Researcher: The target is a DUF5655 domain-containing protein from Actinomycetota: MFEAVMAHVDGLGDVHVEPVSVGIFLKHGRRFAELRPMQKWVALSFSLRHRVSHRLIVRKPIAYHGRYWHTANVRQPADVDDDIRGWLSEAYLDAAE

The starting minibinder is: SAYERFAERFVKEFGDEYKEILSRHRDKFESIFETGDADALLSDEKIDDATFAAAFLFYLFLSDLRQ

Predicted starting complex, target first:
Amino acid sequence: MFEAVMAHVDGLGDVHVEPVSVGIFLKHGRRFAELRPMQKWVALSFSLRHRVSHRLIVRKPIAYHGRYWHTANVRQPADVDDDIRGWLSEAYLDAAE
Amino acid sequence: SAYERFAERFVKEFGDEYKEILSRHRDKFESIFETGDADALLSDEKIDDATFAAAFLFYLFLSDLRQ
Repeated sequence: MFEAVMAHVDGLGDVHVEPVSVGIFLKHGRRFAELRPMQKWVALSFSLRHRVSHRLIVRKPIAYHGRYWHTANVRQPADVDDDIRGWLSEAYLDAAE
Repeated sequence: SAYERFAERFVKEFGDEYKEILSRHRDKFESIFETGDADALLSDEKIDDATFAAAFLFYLFLSDLRQ
């Protein structure tokens, strides 16, 4: 799961990995995503300027300084679908501002 | 205390609805403040959405102010 997320992230370009106690933050200027290992999944959080819905996003989006943090529960490599990859790319591009 | 000043800033920034959550889990929020480690709350599969949001926001806000 972690590797499937990072495969897409590695293709984005200027991503800085910030290790923290619960996992890693991904930065492109601002923090745009977080990967947090859990017992049976990886919690993937990402920040967008709008709210989105997805079968893997089970918690309410969290408003933070004009953006919304979403958390998707990734349990298998195939959970990193076109929607998740697109939102990671969007979050990355937005973070540069 | 430094914790109490930060907690007051947090509540002012994000809303009074977080006061009770911070009080209910004071030991855990104090621990996040002191260590920067939010794992006790963010990895807890059983907490409600409001408590998860408080922990995530507290962690982000603390990280941003300490940069």

Modeller: Every structure and binding outcome here is a computer prediction, not a measurement.

Researcher: What does Leu60→Gln, in the binder's helix 4, do in the first round?

Modeller: It is predicted to be deleterious, so the starting design remains the current lead. Leu60 rests against the target's Phe25, Tyr64 and Trp69. With glutamine the binder docks differently, and the new residue meets target Ile62 and hydrogen-bonds to Arg59. A polar amide probably suits the original aromatic patch poorly.

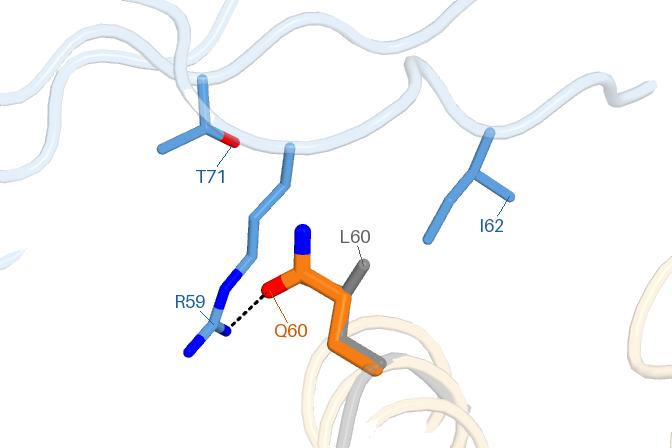
Leu60→Gln, with the old binder laid onto the new pose, shows the old side chain in gray, the new in orange, and target Arg59, Ile62 and Thr71 in blue. These views use one predicted model apiece and draw its polar contacts as dashes; some don't hold up in repeat predictions, and the text doesn't count them.

Researcher: And Asp49→Met, earlier in that helix?

Modeller: That is a large predicted loss. Asp49 forms a salt bridge with target Arg59, which uncharged methionine cannot do. The variant has no reliable placement on the target, so the missing charge is only a likely cause.

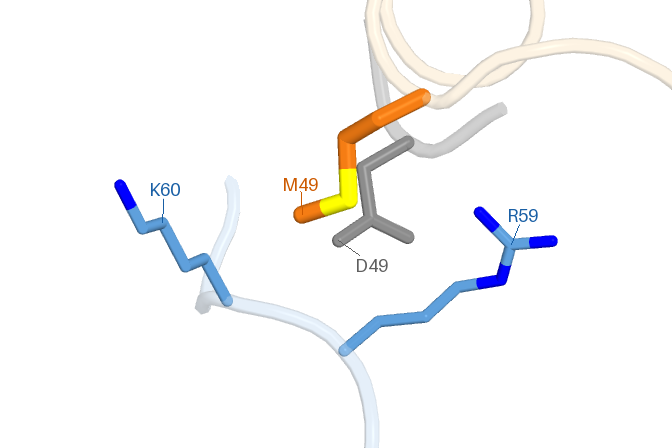
Asp49→Met is shown beside target Arg59 and Lys60.

Researcher: How about Phe14→Met in helix 1?

Modeller: Predicted binding is essentially unchanged, and the edit is not kept. Both side chains lie against target Tyr64, suggesting that this contact needs no ring on the binder. Elsewhere, hydrogen bonds to target His65 and Tyr64 and a contact with Trp69 disappear, while binder Asp39 reaches target Met38.

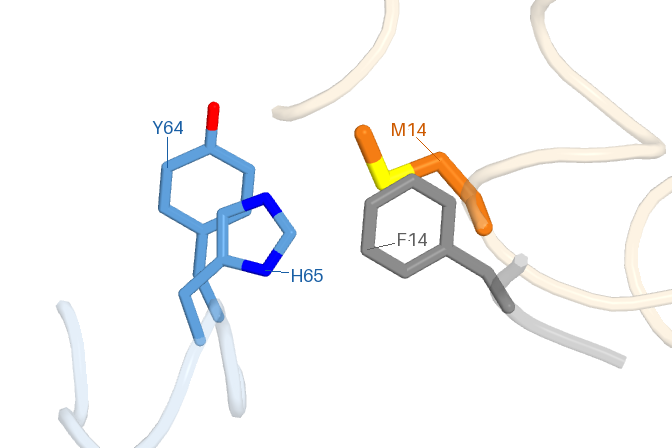
Phe14→Met appears with target Tyr64 and His65.

Researcher: What if Glu45→Gln, in the loop before helix 4, accompanies Asp49→Phe?

Modeller: The pair is predicted to be very damaging. Glu45 only grazes target Trp41 and Arg59, whereas Asp49 holds the salt bridge. No dependable complex emerges. That echoes methionine at 49, though the two edits cannot be separated.

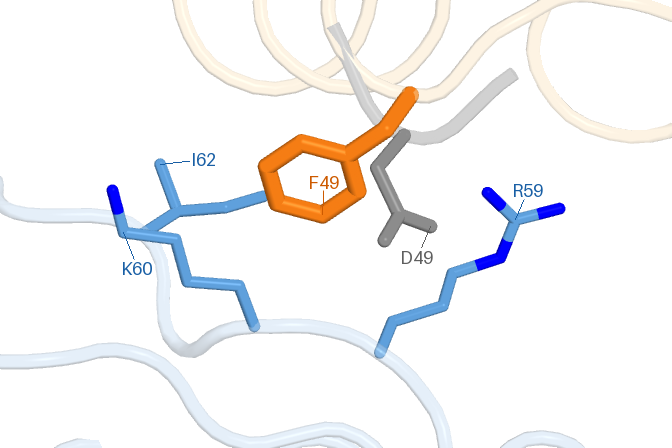
Asp49→Phe is drawn near target Arg59, Lys60 and Ile62.

Researcher: What comes of Phe52→Ile in helix 4?

Modeller: Predicted binding is sharply reduced. Phe52 presses against target Arg59 and Ile62, and with isoleucine the binder's placement is uncertain. A flat ring can lie along an arginine in a way that a short, branched chain probably cannot.

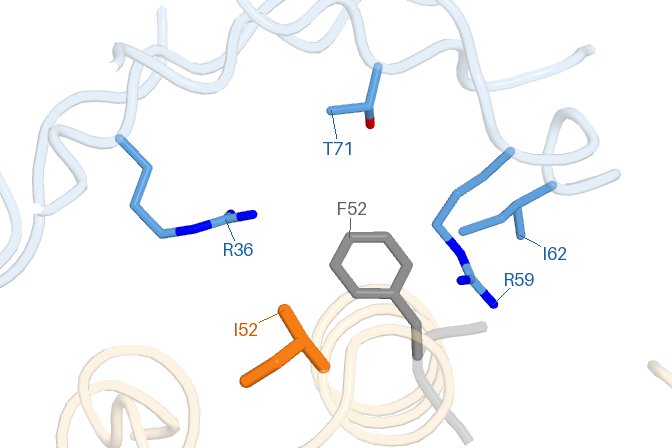
Phe52→Ile is shown among target Arg36, Arg59, Ile62 and Thr71.

Researcher: And Leu42→Glu in helix 3?

Modeller: It gives a predicted loss. Leu42 leans on target Arg36, so an acid might seem a natural partner. Instead the binder shifts and Glu42 sits against target Met38, with no salt bridge. Leucine may be using the arginine's nonpolar stem.

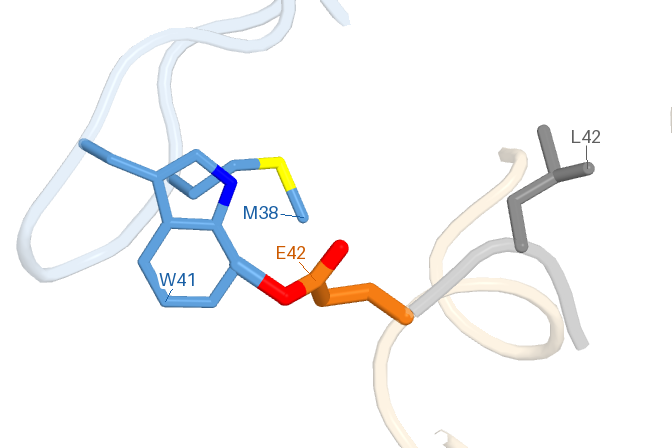
Leu42→Glu appears with target Met38 and Trp41, the old binder overlaid on the new pose.

Researcher: What about Asp39→Asn in helix 3 together with Asp49→Glu?

Modeller: The pair is predicted to be beneficial and becomes the current lead. Asp39 has no consistent partner, while Asn39 touches target Met38. Glu49 keeps the salt bridge to target Arg59, lies along that residue and hydrogen-bonds to the backbone of Lys60. Its extra reach may help, but neither edit can be credited alone.

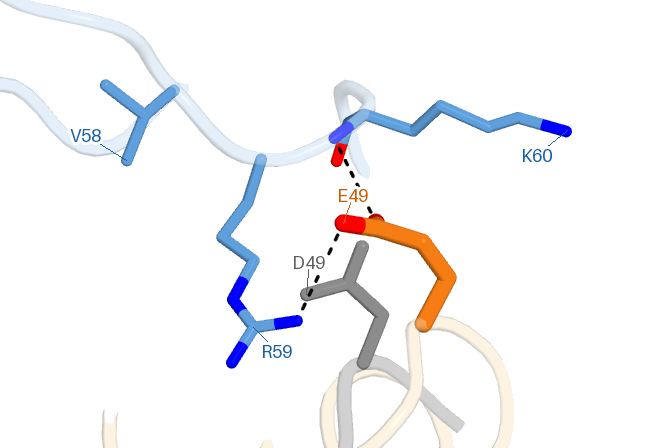
Asp49→Glu is drawn beside target Val58, Arg59 and Lys60.

Researcher: How does Leu42→Glu fare on this new background?

Modeller: Again it is predicted to be deleterious. The binder moves, and residue 42 leaves target Arg36 for Ile62 and Ala63, hydrogen-bonding to the latter's backbone. Binder Glu13 and Ile47 lose their hydrogen bonds to target His65 and Arg59. An acid here seems to unsettle the docking.

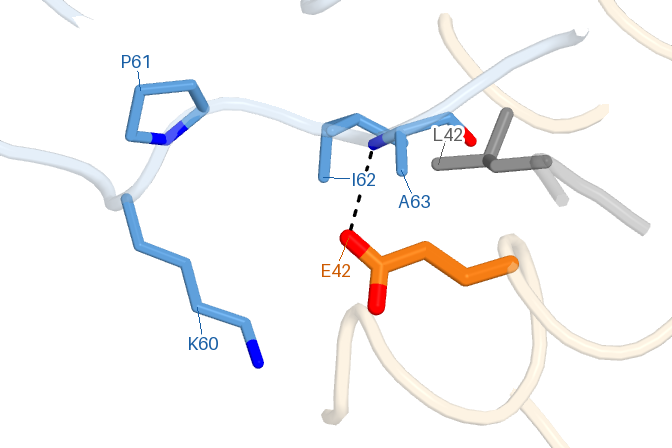
Leu42→Glu is shown near target Lys60, Ile62 and Ala63, the old binder overlaid on the new pose.

Researcher: What does Glu49→Ser do?

Modeller: Predicted binding is reduced. Serine hydrogen-bonds to target Arg59 but gives up the salt bridge, the packing and the bond to Lys60's backbone. A short polar group appears to be only a partial substitute for the acid.

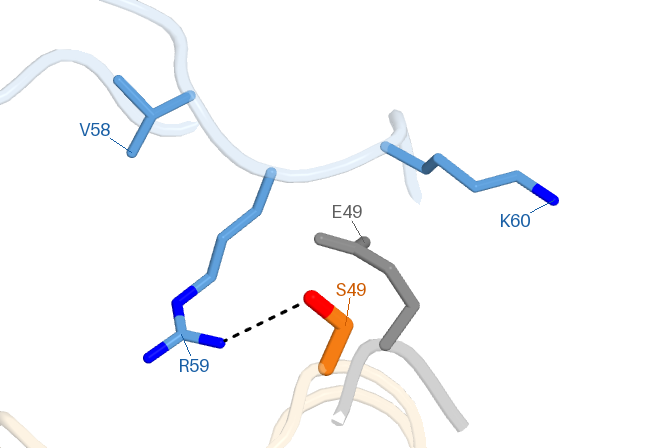
Glu49→Ser appears beside target Val58, Arg59 and Lys60.

Researcher: And Ile47→Val, in the loop before helix 4?

Modeller: It is predicted to be neutral, and the current lead keeps isoleucine. Either residue hydrogen-bonds to target Arg59 through its own backbone, which plausibly explains why trimming the side chain matters little.

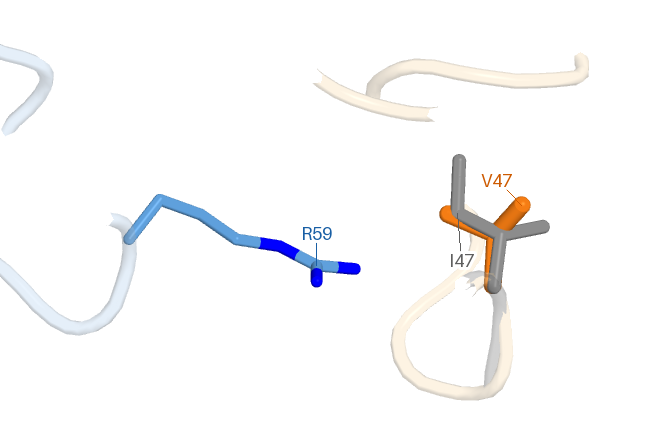
Ile47→Val is drawn with target Arg59.

Researcher: What about Glu45→Asp in the same loop?

Modeller: This round brings a predicted loss. In the current lead, Glu45 forms a salt bridge with target Arg75, whereas Asp45 rests on target Trp41. The charge is the same, so the shorter reach is the likely problem.

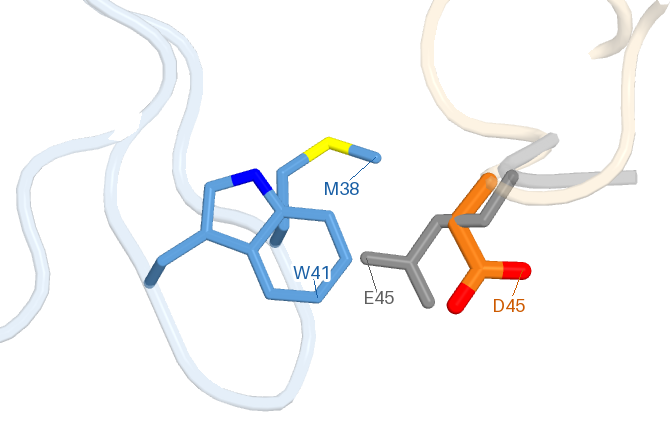
Glu45→Asp is shown with target Met38 and Trp41, the old binder overlaid on the new pose.

Researcher: How do Ser43→Gly in helix 3 and Ser63→Ala in helix 4 fare together?

Modeller: They are predicted to be tolerated, with no clear change, and are not carried forward. Ser43 contacts target Met38 and Trp41, which glycine merely brushes. Ala63, like serine, touches target Phe25 and bonds to Arg31 through its own backbone. Neither hydroxyl looks essential.

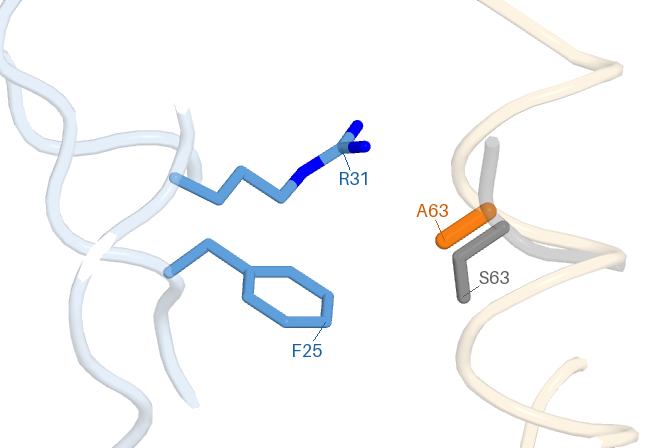
Ser63→Ala appears next to target Phe25 and Arg31.

Researcher: What happens with Phe52→Leu?

Modeller: It is predicted to be strongly deleterious. Leucine still touches target Arg59, but binder Glu49 loses its salt bridge there, and binder Phe56 loses contact with target Ser45. Together with the isoleucine result, this suggests that the ring's size or shape matters beyond hydrophobicity.

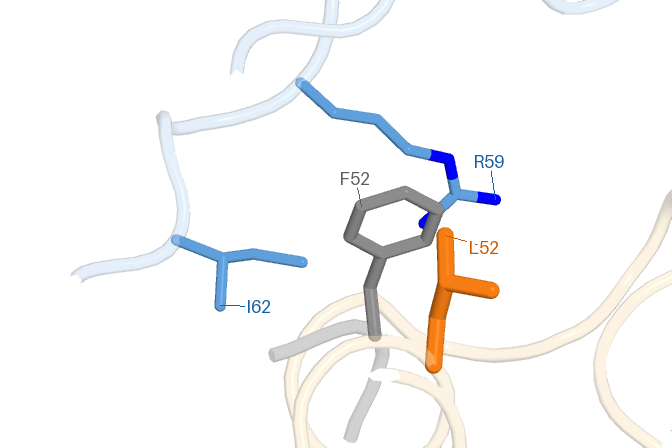
Phe52→Leu is drawn against target Arg59 and Ile62.

Researcher: And Ser43→Val?

Modeller: Predicted binding is reduced. The residue trades target Met38 and Trp41 for Val22 and Arg36. Since glycine is tolerated in the earlier pair, valine's branched bulk may fit this spot poorly.

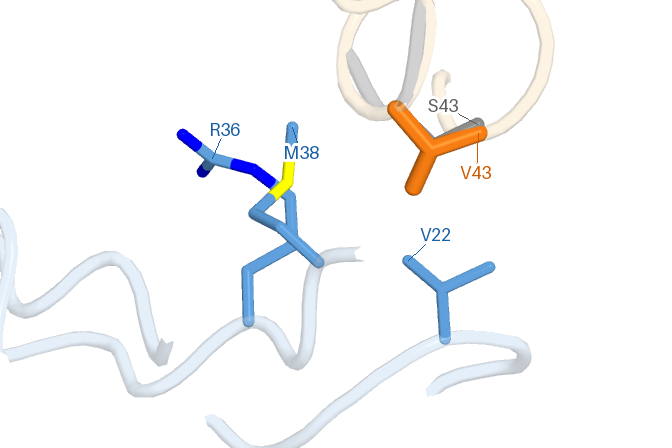
Ser43→Val is shown with target Val22, Arg36 and Met38, the old binder overlaid on the new pose.

Researcher: What does Ser63→Leu bring?

Modeller: A large predicted gain, and this design becomes the current lead. Serine touches target Phe25 and makes a backbone hydrogen bond to Arg31. Leucine nestles against both, probably burying more nonpolar surface. Binder Asn39 and Tyr59 also gain hydrogen bonds to the backbone of target Ser21. Binder Glu49 shifts its packing from target Arg59 to Lys60 and loses its salt bridge, so that pairing appears dispensable here.

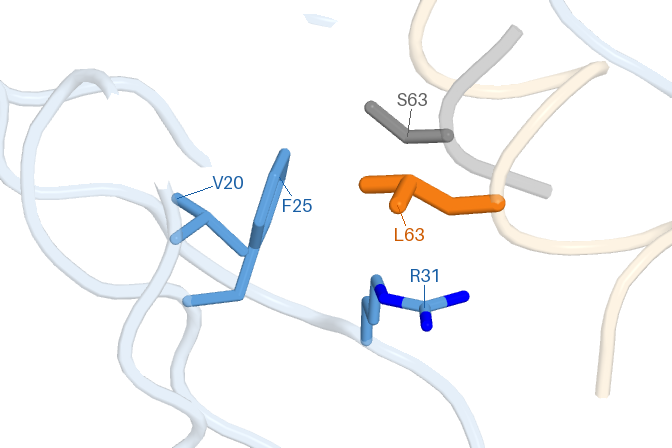
Ser63→Leu appears among target Val20, Phe25 and Arg31.

Researcher: What about Leu57→Thr with Asp64→Ala, both in helix 4?

Modeller: Together they are predicted to be severely damaging. Leu57 covers target Ile62 and Tyr64, while Asp64 forms a salt bridge with target Arg31 and a hydrogen bond with Tyr64. The variant cannot be placed with confidence. Lost packing, lost charge or both could be responsible.

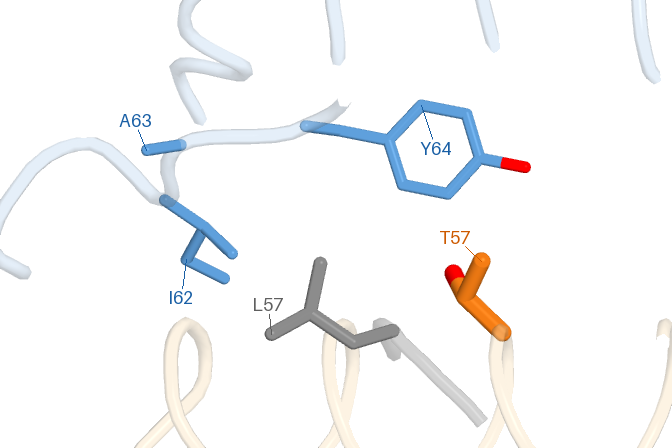
Leu57→Thr is drawn near target Ile62, Ala63 and Tyr64, the variant overlaid on the earlier design's pose.

Researcher: And Phe56→Leu, in the middle of that helix?

Modeller: Predicted binding is greatly reduced. Phe56 spans target Ser45, Ile62 and Trp69, but leucine reaches only Ile62, apparently too small for the site. Binder Glu45 also loses target Met38 and Gln39, and binder Tyr59 loses target Val20. New contacts with target Arg59 and Tyr64 do not compensate.

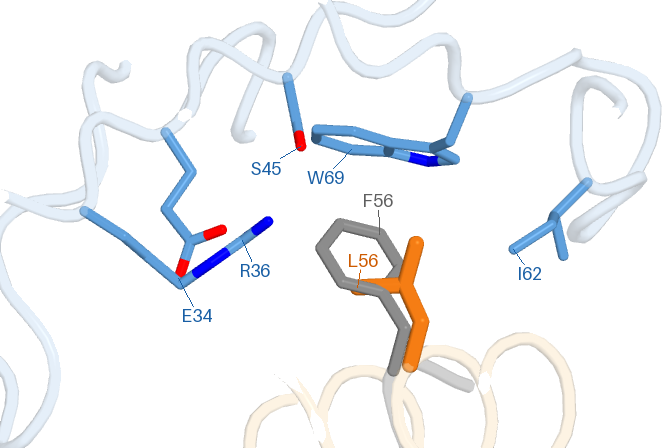
Phe56→Leu is shown with target Glu34, Arg36, Ser45, Ile62 and Trp69.

Researcher: How does a round combining Phe14→Gln and Glu45→Thr turn out?

Modeller: It is a large predicted loss. Gln14 keeps target Tyr64 but loses His65. Glu45 lies across target Met38, Gln39 and Trp41 and bonds to Gln39's backbone, whereas threonine retains only Trp41. The hydrogen bonds from binder Glu13 and Ile47 vanish too. Either edit could be the main cause.

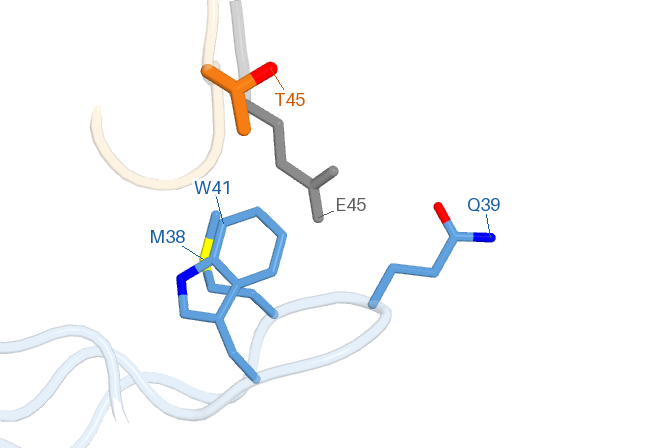
Glu45→Thr appears beside target Met38, Gln39 and Trp41.

Researcher: What about Leu42→Ile with Ser43→Ala?

Modeller: That pair is predicted to be highly deleterious. Ile42 still touches target Val22, but rests against Arg36 without the backbone hydrogen bond that Leu42 makes. Residue 43 only skims the target either way, and binder Leu60 gains a backbone bond to target Tyr64. These modest differences do not explain so large a drop.

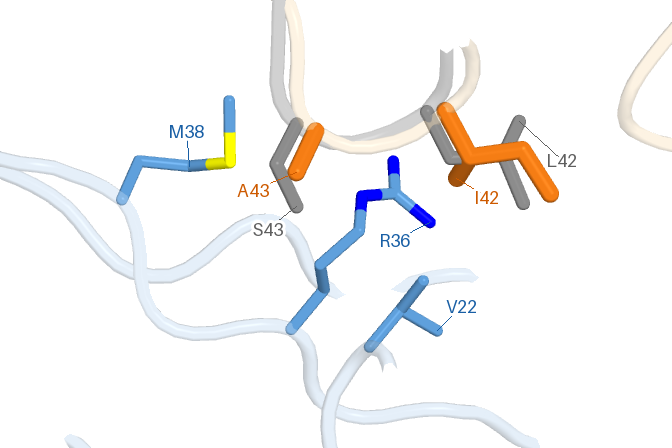
Leu42→Ile and Ser43→Ala are drawn with target Val22, Arg36 and Met38.

Researcher: Which design is best overall?

Modeller: The one carrying Asp39→Asn, Asp49→Glu and Ser63→Leu, with a confidently modelled interface and predicted binding greatly improved over the start: SAYERFAERFVKEFGDEYKEILSRHRDKFESIFETGDANALLSDEKIDEATFAAAFLFYLFLLDLRQ

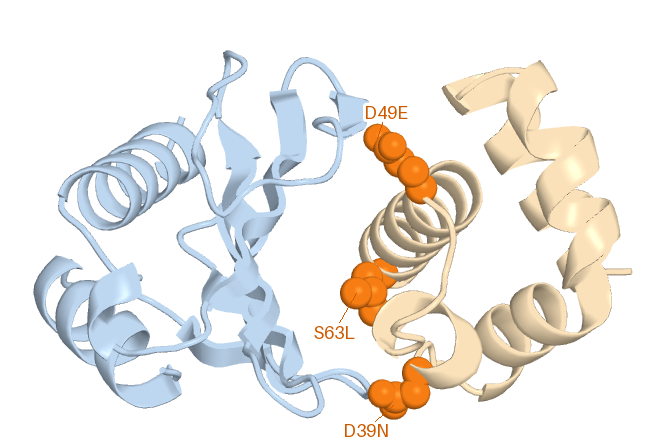
The final complex shows the target in pale blue and the binder in pale orange, with side chains that differ from the start as orange spheres.

Researcher: What does this target want from a binder?

Modeller: The predictions favor a hydrophobic face on helix 4 covering the target's Phe25, Ile62, Tyr64 and Trp69. On the binder, that means phenylalanine at 52 and 56 and leucine at 60 and 63, with Leu63 the clearest single gain. Leu57 and Asp64 look worth keeping, though they are changed only together.

Around that face, the predictions favor an acid at binder position 49, near target Arg59 and Lys60, along with glutamate's length at 45, leucine at 42 and a small residue at 43. Asn39 bonds to target Ser21, but its separate value is unknown. Methionine at 14 and valine at 47 are tolerated.

They disfavor smaller aliphatic replacements for the rings at 52 and 56, a polar amide at 60, an uncharged residue at 49, a shorter side chain at 45, valine at 43, and glutamate at 42, even with a target arginine next to it.